Nanobody substitutions against an avidin family protein

The target was an avidin family protein from Pseudomonadota.

Target sequence: MARDRVLRRCVMNWIGTWRNQYGSTLSITDDKEGAIRGVFSTALQDSAFFGHDLPVSGVWFGDCINFAFGISNDRVTVICSFTGMLRDGKLQTVWHVVTSQAPRQGSRSSESGWAHAVQTNADTFERVAG

Starting nanobody, numbered sequentially along the chain rather than by an antibody scheme: QVQLQQSGGGLVQAGGSLRLSCAASGRTSGILYTGWFRQAPGKEREFVGGISLLSDLTTYADSVRGRFTISRDDAKATVYLQMNSLKPEDTAVYYCATILASNLFKPGGEGRIWGQGTQVTVSS

Predicted starting complex, target first:
């Protein structure tokens, strides 16, 4: 897979700070060899993620990107993942969140809990000058 | 499917206190955040404060900081708004809302579950 990126590669530099229209930031610090590393922080005071600097990891290929982060405590575990592409200078994403408060034993994966634990939506980021 | 039932409002003199309750029922395990909002006649709904179930972090609008306190009781799936040192300008309909994960990155009421509203009236 890495070999094929050389033949159709757009020159991409993902490193930098990206901001959605609510002020939440994605700071990408490493994009070497198709990887993504960085930090996500929401500016929304009414977000469950407010007050956290969330390490992100992901992959990229050309103008397509994925990055994800999560958080867990003794009550709940959450993973959020963004998949998107660069269009007209904007990072257009679709994302999903899964939440889990399942009992220690996971024999309920076939019950409707899995399907109801997943939520999805779309978001757009712009690169911040500077 | 989550439903929020509010209680605890009413009429109180300036300087008094009230405690509002927001009890959740249904599939409450997906609730990650509960917030309080208020709307005075002729004004837009404004954020009052909220609590994250991920971090136990509470946040407050500047107009109520130091006077209002949010707490929760996980066993009852209930969030409380303790309002102290009430002023006439606190008069409003108060709403609780839970925020499902789908609204983590967008403002507004889409995907939020709202309580029915509770009138709080503070007389001078």

All complex structures were predicted, and the effects on binding were judged from those computed models rather than measured.

Mutant 1. After Thr59Ser in CDR2, the modelled interface was plausibly about as stable as before. The starting nanobody could not be placed on the target with confidence, and removing a methyl group while keeping the hydroxyl did not change that. The starting sequence remained the best design so far.

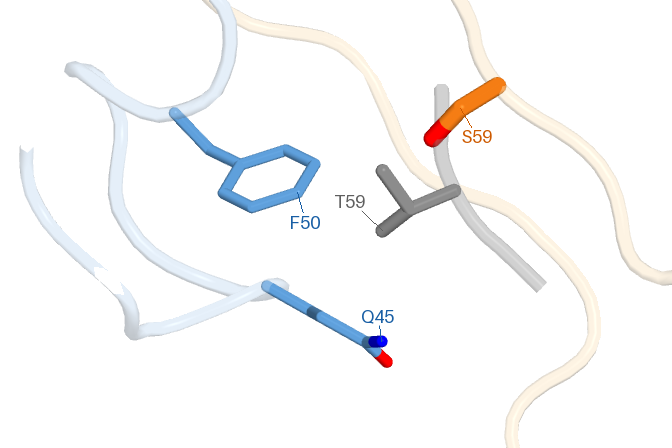
Thr59Ser with target Gln45 and Phe50, showing the old side chain in gray, the new one in orange and target residues in blue. The close-ups each come from a single predicted structure, whose polar contacts are dashed; the text follows the consensus of the predictions, so the two can differ.

Mutant 2. Following Lys106Gly in CDR3, predicted affinity stayed close to that of the start. The substitution removed a positive charge and allowed more backbone freedom, but the binding position remained uncertain, leaving no contacts to interpret. It was not kept.

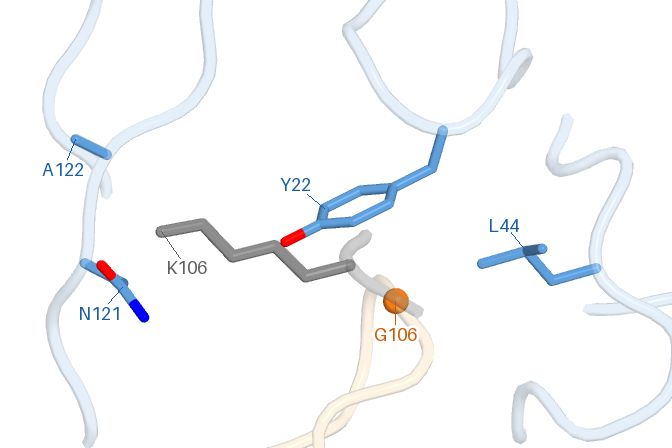
Lys106Gly with target Tyr22, Leu44, Asn121 and Ala122.

Mutant 3. The variant combining Asp56Ser and Leu57Asp in CDR2 with Ser102Thr and Leu104Lys in CDR3 was dropped, as it was predicted to bind worse. Replacing leucines with charged residues may have removed useful hydrophobic surface. However, neither parent nor mutant docked reliably, and no single substitution could be blamed.

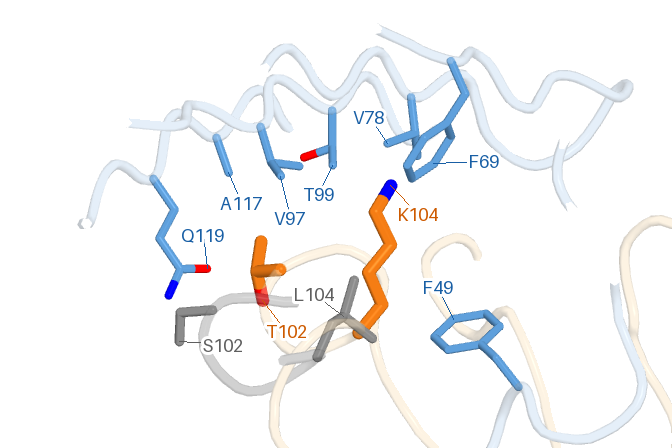
Leu104Lys and Ser102Thr with target residues including Phe49, Val78, Val97, Thr99 and Gln119.

Mutant 4. Together, Gly30Asp in CDR1, Ser55Leu in CDR2, and Ala101Ser and Arg112Lys in CDR3 favored binding in the prediction. A defined complex now emerged. Binder Leu55 lay against target Phe49, His52 and Ile71, a largely nonpolar patch suited to leucine. Binder Ser101 hydrogen-bonded to target Gln101, Lys112 formed a salt bridge with target Asp46, and Asp30 only grazed target Gln101. The gain could not be divided among the substitutions, and all four went forward in the new best design so far.

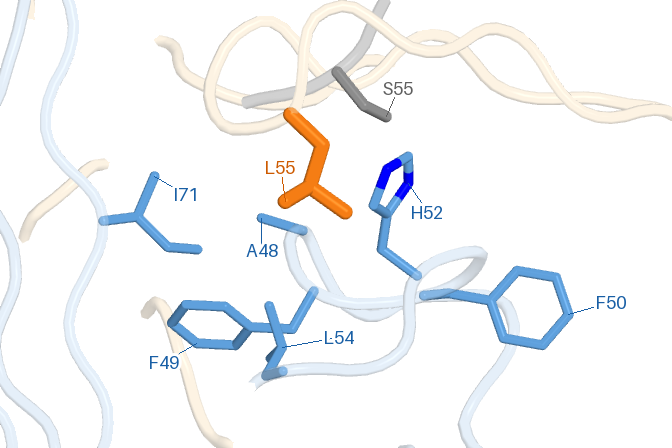
Ser55Leu with target residues including Phe49, His52 and Ile71.

Mutant 5. With Ser29Ile in CDR1, the predicted complex was plausibly no more or less stable. Isoleucine kept the backbone hydrogen bond to target Gln101 and the contact with target Arg104, but lost serine's hydrogen bond to that arginine. Elsewhere, binder Phe105 lost touch with target Phe82. The serine hydroxyl therefore seemed to contribute little, but there was no gain and Ser29 stayed.

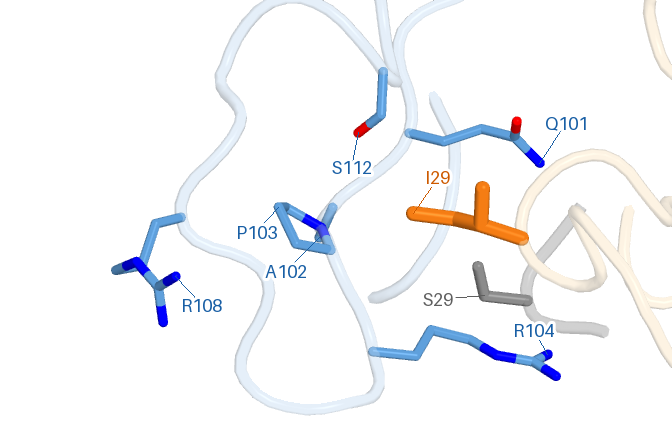
Ser29Ile with target residues including Gln101, Pro103 and Arg104.

Mutant 6. After Arg27Asp in CDR1, expected affinity was roughly maintained relative to the best design so far. The arginine had made no persistent target contact, whereas aspartate formed a salt bridge with target Arg104, and binder Asp30 gained a hydrogen bond to target Gln101. Meanwhile, binder Leu54 lost contact with target Val78, Leu104 lost its backbone hydrogen bond to target Gln119, and Phe105 parted from target Phe40. These gains and losses may have cancelled, and the substitution was not adopted.

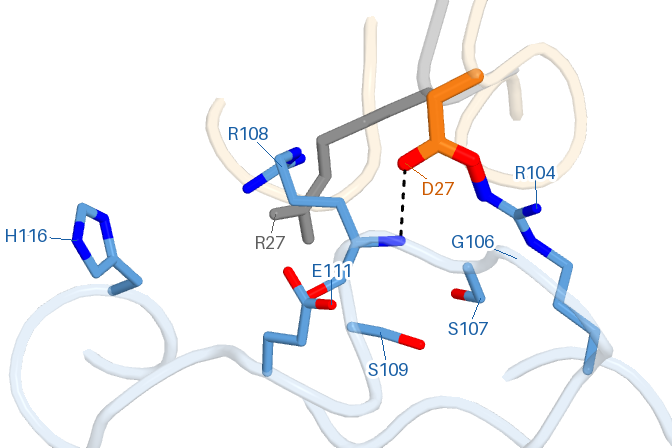
Arg27Asp with target residues including Arg104, Arg108 and Glu111.

Mutant 7. The Tyr33Trp variant, altered in CDR1, was a keeper, predicted to bind the target better. Tyrosine had rested against target Asp46, Ser47 and Ala48 and hydrogen-bonded to the backbone of target Gln45. Tryptophan retained only the Asp46 and Ala48 contacts, while binder framework residue Phe47 also came to touch Asp46. The broader ring may have fitted this target loop well enough to outweigh the lost hydrogen bond. This became the best design so far.

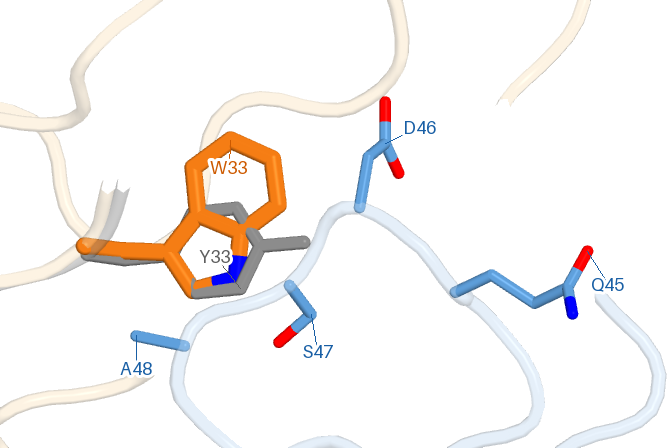
Tyr33Trp with target Gln45, Asp46, Ser47 and Ala48.

Mutant 8. Leu55Phe in CDR2 disfavored binding in the model. Phenylalanine kept leucine's contacts with target Phe49, His52 and Ile71 and also reached target Leu54, but binder Ser101 lost a backbone hydrogen bond to target Gln119. The larger, rigid ring may have nudged the nanobody out of position, so that touching more of the target did not mean fitting it better. Leu55 was retained.

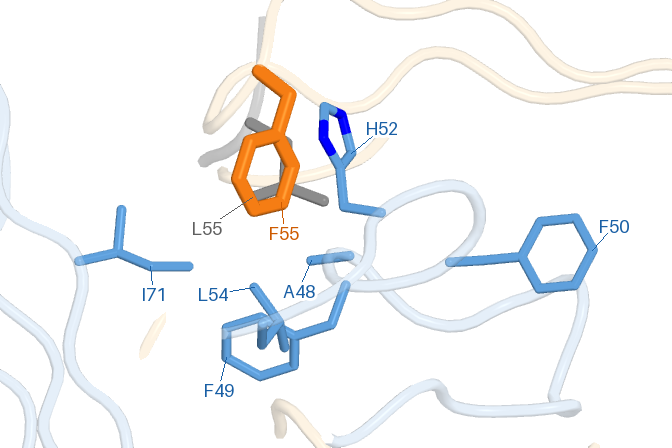
Leu55Phe with target residues including Phe49, His52, Leu54 and Ile71.

Mutant 9. After Ser52Gly, Leu54Gln and Leu55Thr in CDR2 together with Phe105Leu in CDR3, the modelled interface was plausibly far less stable, and no reliable binding position remained. Binder Ser52 had hydrogen-bonded to the backbone of target Ala48. Binder Leu54 and Leu55 had covered the patch around target Phe49 and Ile71, and Phe105 had lain against target Phe49, Cys80, Trp95 and Val97. Making the leucines polar was a likely cause, though this mutant could not separate the effects. None of the substitutions was kept.

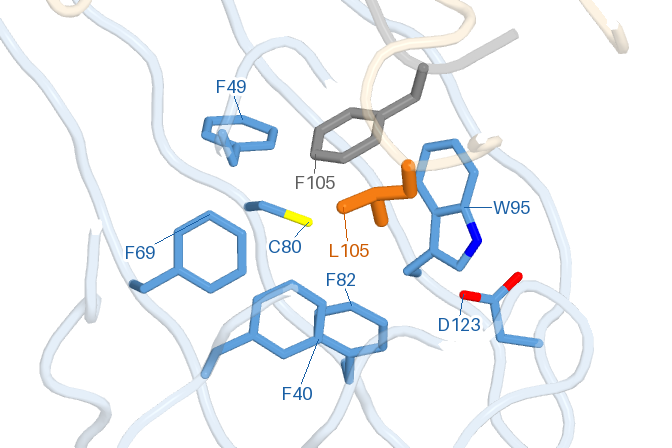
Phe105Leu with target residues including Phe49, Cys80, Phe82 and Trp95.

Mutant 10. Following Phe105Gly in CDR3, predicted affinity increased. Glycine gave up the ring's contacts with target Phe49, Cys80, Trp95 and Val97 but preserved the backbone hydrogen bond to target Gln119. The neighboring binder Leu104 gained contacts with target Val97 and Thr99. Although phenylalanine looked well matched to these hydrophobic surroundings, removing it may have let the loop settle and seat the leucine better. The mutant became the best design so far.

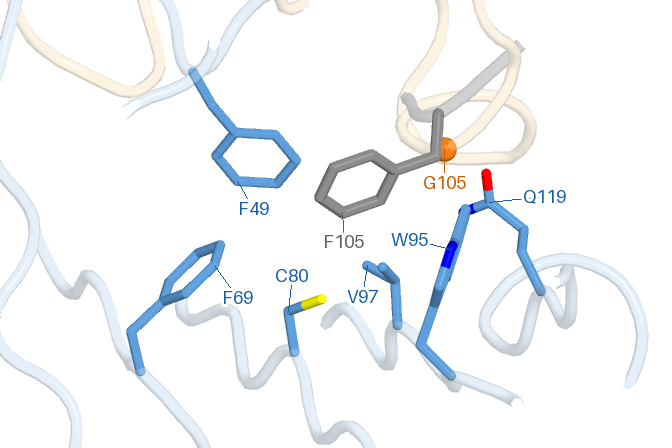
Phe105Gly with target residues including Phe49, Trp95, Val97 and Gln119.

Mutant 11. The variant with Ser29Ala and Asp30Gly in CDR1 plus Ser101Gly and Leu104Ile in CDR3 was expected to bind worse and was dropped. Ala29 lost serine's backbone hydrogen bond to target Gln101 and only brushed that residue and target Arg104, while position 30 remained marginal. Binder Gly101 traded the hydrogen bond to target Gln101 for a backbone bond to target Thr99. Leu104 had touched target Phe49, Val78, Val97 and Thr99, whereas Ile104 reached only Ala48 and Phe49, and the backbone bond to target Gln119 now came from binder Ser102. Isoleucine's branching near the backbone may have fitted poorly, but its effect was not isolated.

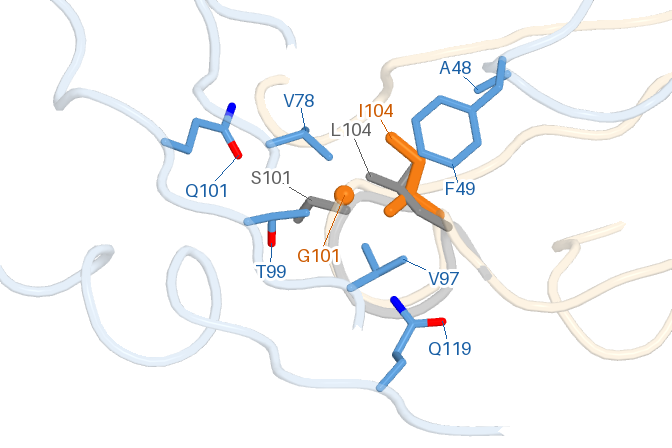
Leu104Ile and Ser101Gly with target residues including Phe49, Val78, Val97, Thr99 and Gln101.

Mutant 12. Leu53Lys in CDR2 was computed to work against binding. The backbone hydrogen bond to target Asn73 survived, but where leucine had rested against target Arg75, lysine brought a positive charge close to another. Binder Leu104 also lost contact with target Thr99. Charge repulsion was the likely explanation, and Leu53 stayed.

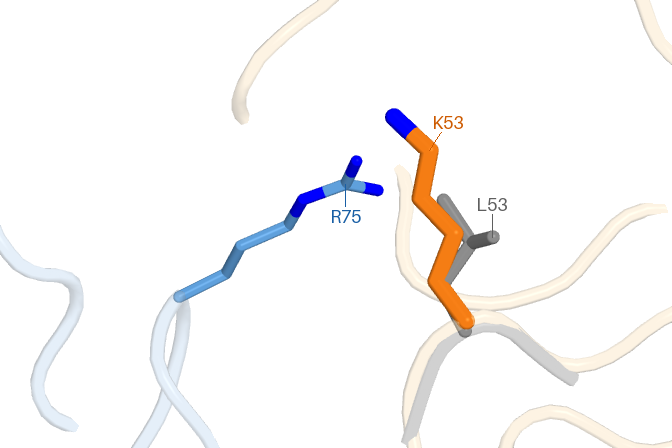
Leu53Lys with target Arg75.

Mutant 13. With Leu54Ser in CDR2, the predicted interface was plausibly much less stable, and the nanobody could no longer be placed with confidence. The leucine had nestled among target Ala48, Phe49, Ile71 and Val78 while its backbone hydrogen-bonded to target Asn73. A small polar side chain could not fill that hydrophobic site. This single substitution marked binder Leu54 as a probable anchor, consistent with mutant 9, and was rejected.

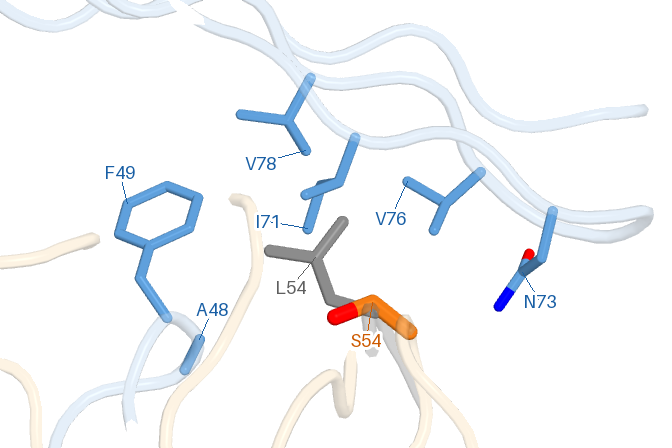
Leu54Ser with target residues including Ala48, Phe49, Ile71, Asn73 and Val78.

Mutant 14. After Gly108Ser in CDR3, modelled affinity was essentially unchanged. Glycine had only skimmed target Asp46, whereas serine hydrogen-bonded to it and touched target Leu44. Binder Gly105 gained a backbone hydrogen bond to target Asn121, but Pro107 lost contact with target Tyr22. The loop appeared to have exchanged contacts without net benefit, so Gly108 was kept.

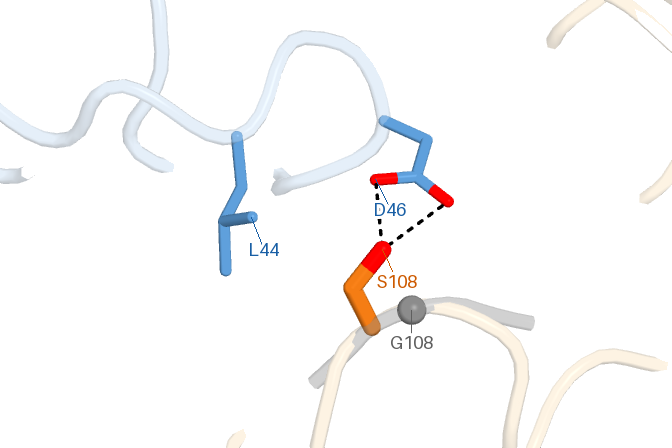
Gly108Ser with target Leu44 and Asp46.

Mutant 15. The Leu55Ser variant, which restored the starting residue in CDR2, was discarded because it was predicted to bind far worse. Serine still touched target His52 but no longer reached Phe49 or Ile71, and binder Leu104 lost contact with target Thr99. This reversion suggested that Leu55 had supplied an important part of the gain in mutant 4. Taken with mutant 8, it pointed to a site needing a hydrophobic side chain of moderate size.

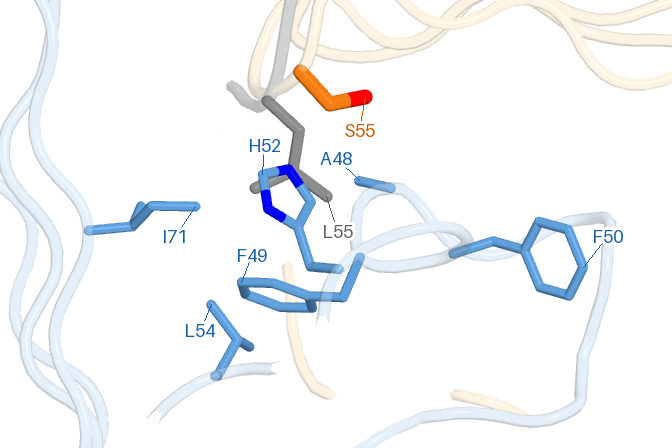
Leu55Ser with target residues including Phe49, His52 and Ile71.

Mutant 16. Leu104Ser in CDR3 strongly disfavored binding in the prediction. Leucine's contacts with target Phe49, Val78, Val97 and Thr99 vanished, and its backbone hydrogen bond to target Gln119 faded to a faint contact. Binder Pro107 also left target Tyr22, and a new contact between binder Ser101 and target Thr99 did not compensate. The leucine probably held CDR3 against this nonpolar surface, in keeping with the poorer results of the combined mutants carrying lysine or isoleucine here. It was retained.

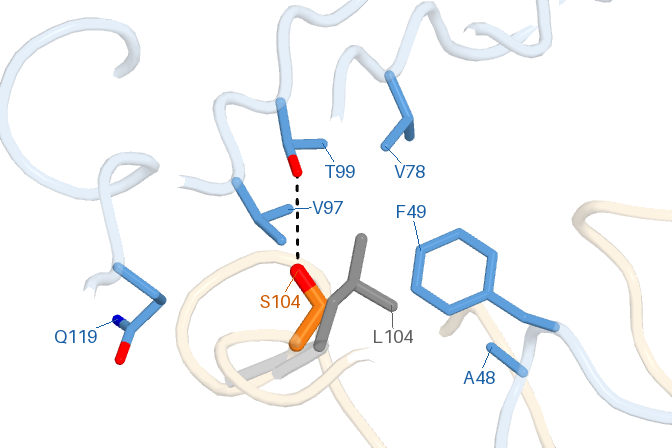
Leu104Ser with target residues including Phe49, Val78, Val97, Thr99 and Gln119.

Mutant 17. After Trp33Leu in CDR1, the computed interface was plausibly far less stable. Tryptophan had lain against target Asp46 and Ala48, and with leucine the model found no dependable docking arrangement. Since tyrosine had also supported a defined complex, the position seemed to need a broad aromatic face rather than hydrophobicity alone. Trp33 stayed.

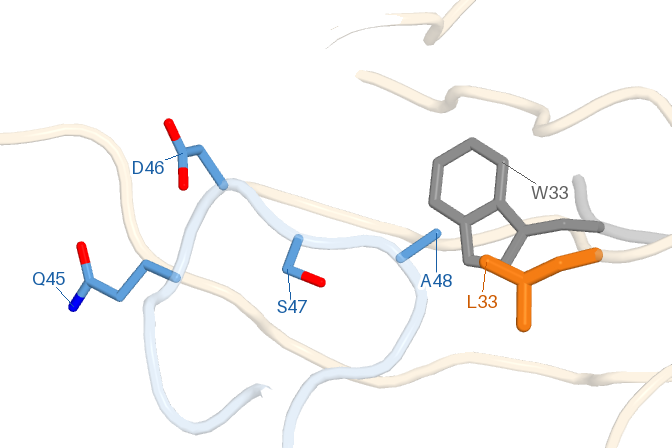
Trp33Leu with target Gln45, Asp46, Ser47 and Ala48.

Mutant 18. Following Gly109Pro in CDR3, predicted affinity rose above that of the best design so far. Glycine had grazed target Asp46 and proline made no lasting target contact, so direct contacts did not explain the gain. Elsewhere, binder Ser101 came against target Thr99, and the backbones of binder Ser102 and Gly105 hydrogen-bonded to target Gln119 and Asn121, respectively, while binder Leu57 lost contact with target His52. Proline restricts the backbone and may have held CDR3 in a shape suited to the target strand. The substitution was kept.

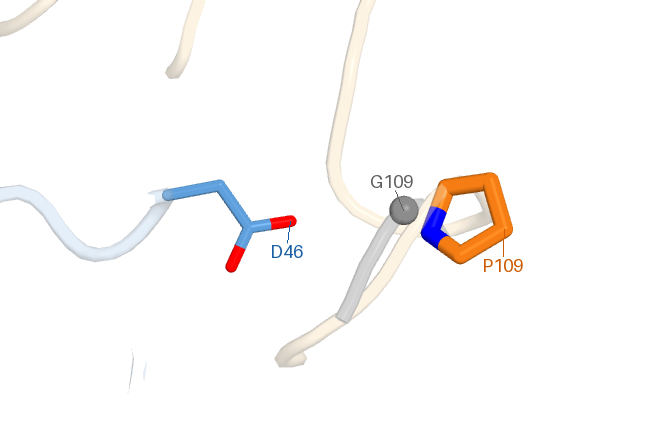
Gly109Pro with target Asp46.

Mutant 18 was the best design overall, carrying Gly30Asp, Tyr33Trp, Ser55Leu, Ala101Ser, Phe105Gly, Gly109Pro and Arg112Lys. It was predicted to bind far better than the start, with a confidently modelled interface.

Final sequence: QVQLQQSGGGLVQAGGSLRLSCAASGRTSDILWTGWFRQAPGKEREFVGGISLLLDLTTYADSVRGRFTISRDDAKATVYLQMNSLKPEDTAVYYCATILSSNLGKPGPEGKIWGQGTQVTVSS

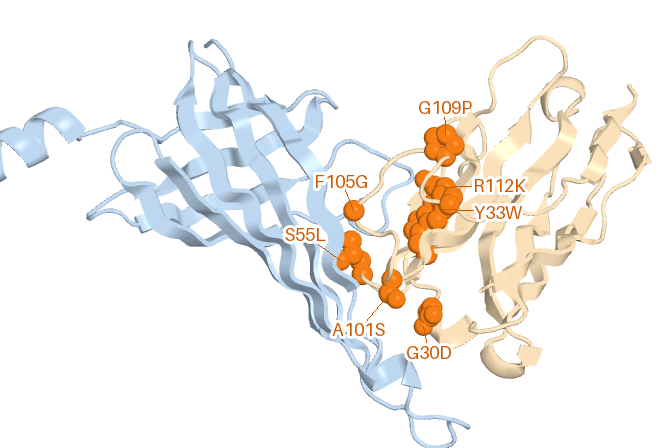
The whole final complex, with the target in pale blue, the binder in pale orange and the side chains that differ from the start as orange spheres.

Against this target, the predictions chiefly favored well-fitted hydrophobic side chains. Binder Leu54 and Leu55 covered the patch formed by target Ala48, Phe49, His52, Ile71 and Val78, while binder Leu104 met target Val78 and Val97. Binder position 33 called for a large aromatic residue against target Asp46 and Ala48, with tryptophan preferred. In CDR3, the models favored glycine at 105 and proline at 109, apparently for their effect on the loop, whose backbone hydrogen-bonded to target Gln119 and Asn121. Binder Lys112 paired with target Asp46 and Ser101 with target Gln101, though neither was tested alone.

The predictions argued against small polar residues at binder positions 54, 55 and 104, phenylalanine at 55 or 105, leucine at 33, and a positive charge at 53 beside target Arg75. Added polar contacts at binder positions 27 and 108 brought no predicted gain. What the models favored was a nanobody that kept its three leucine anchors and Trp33 in place and let the CDR3 backbone lie along the target strand.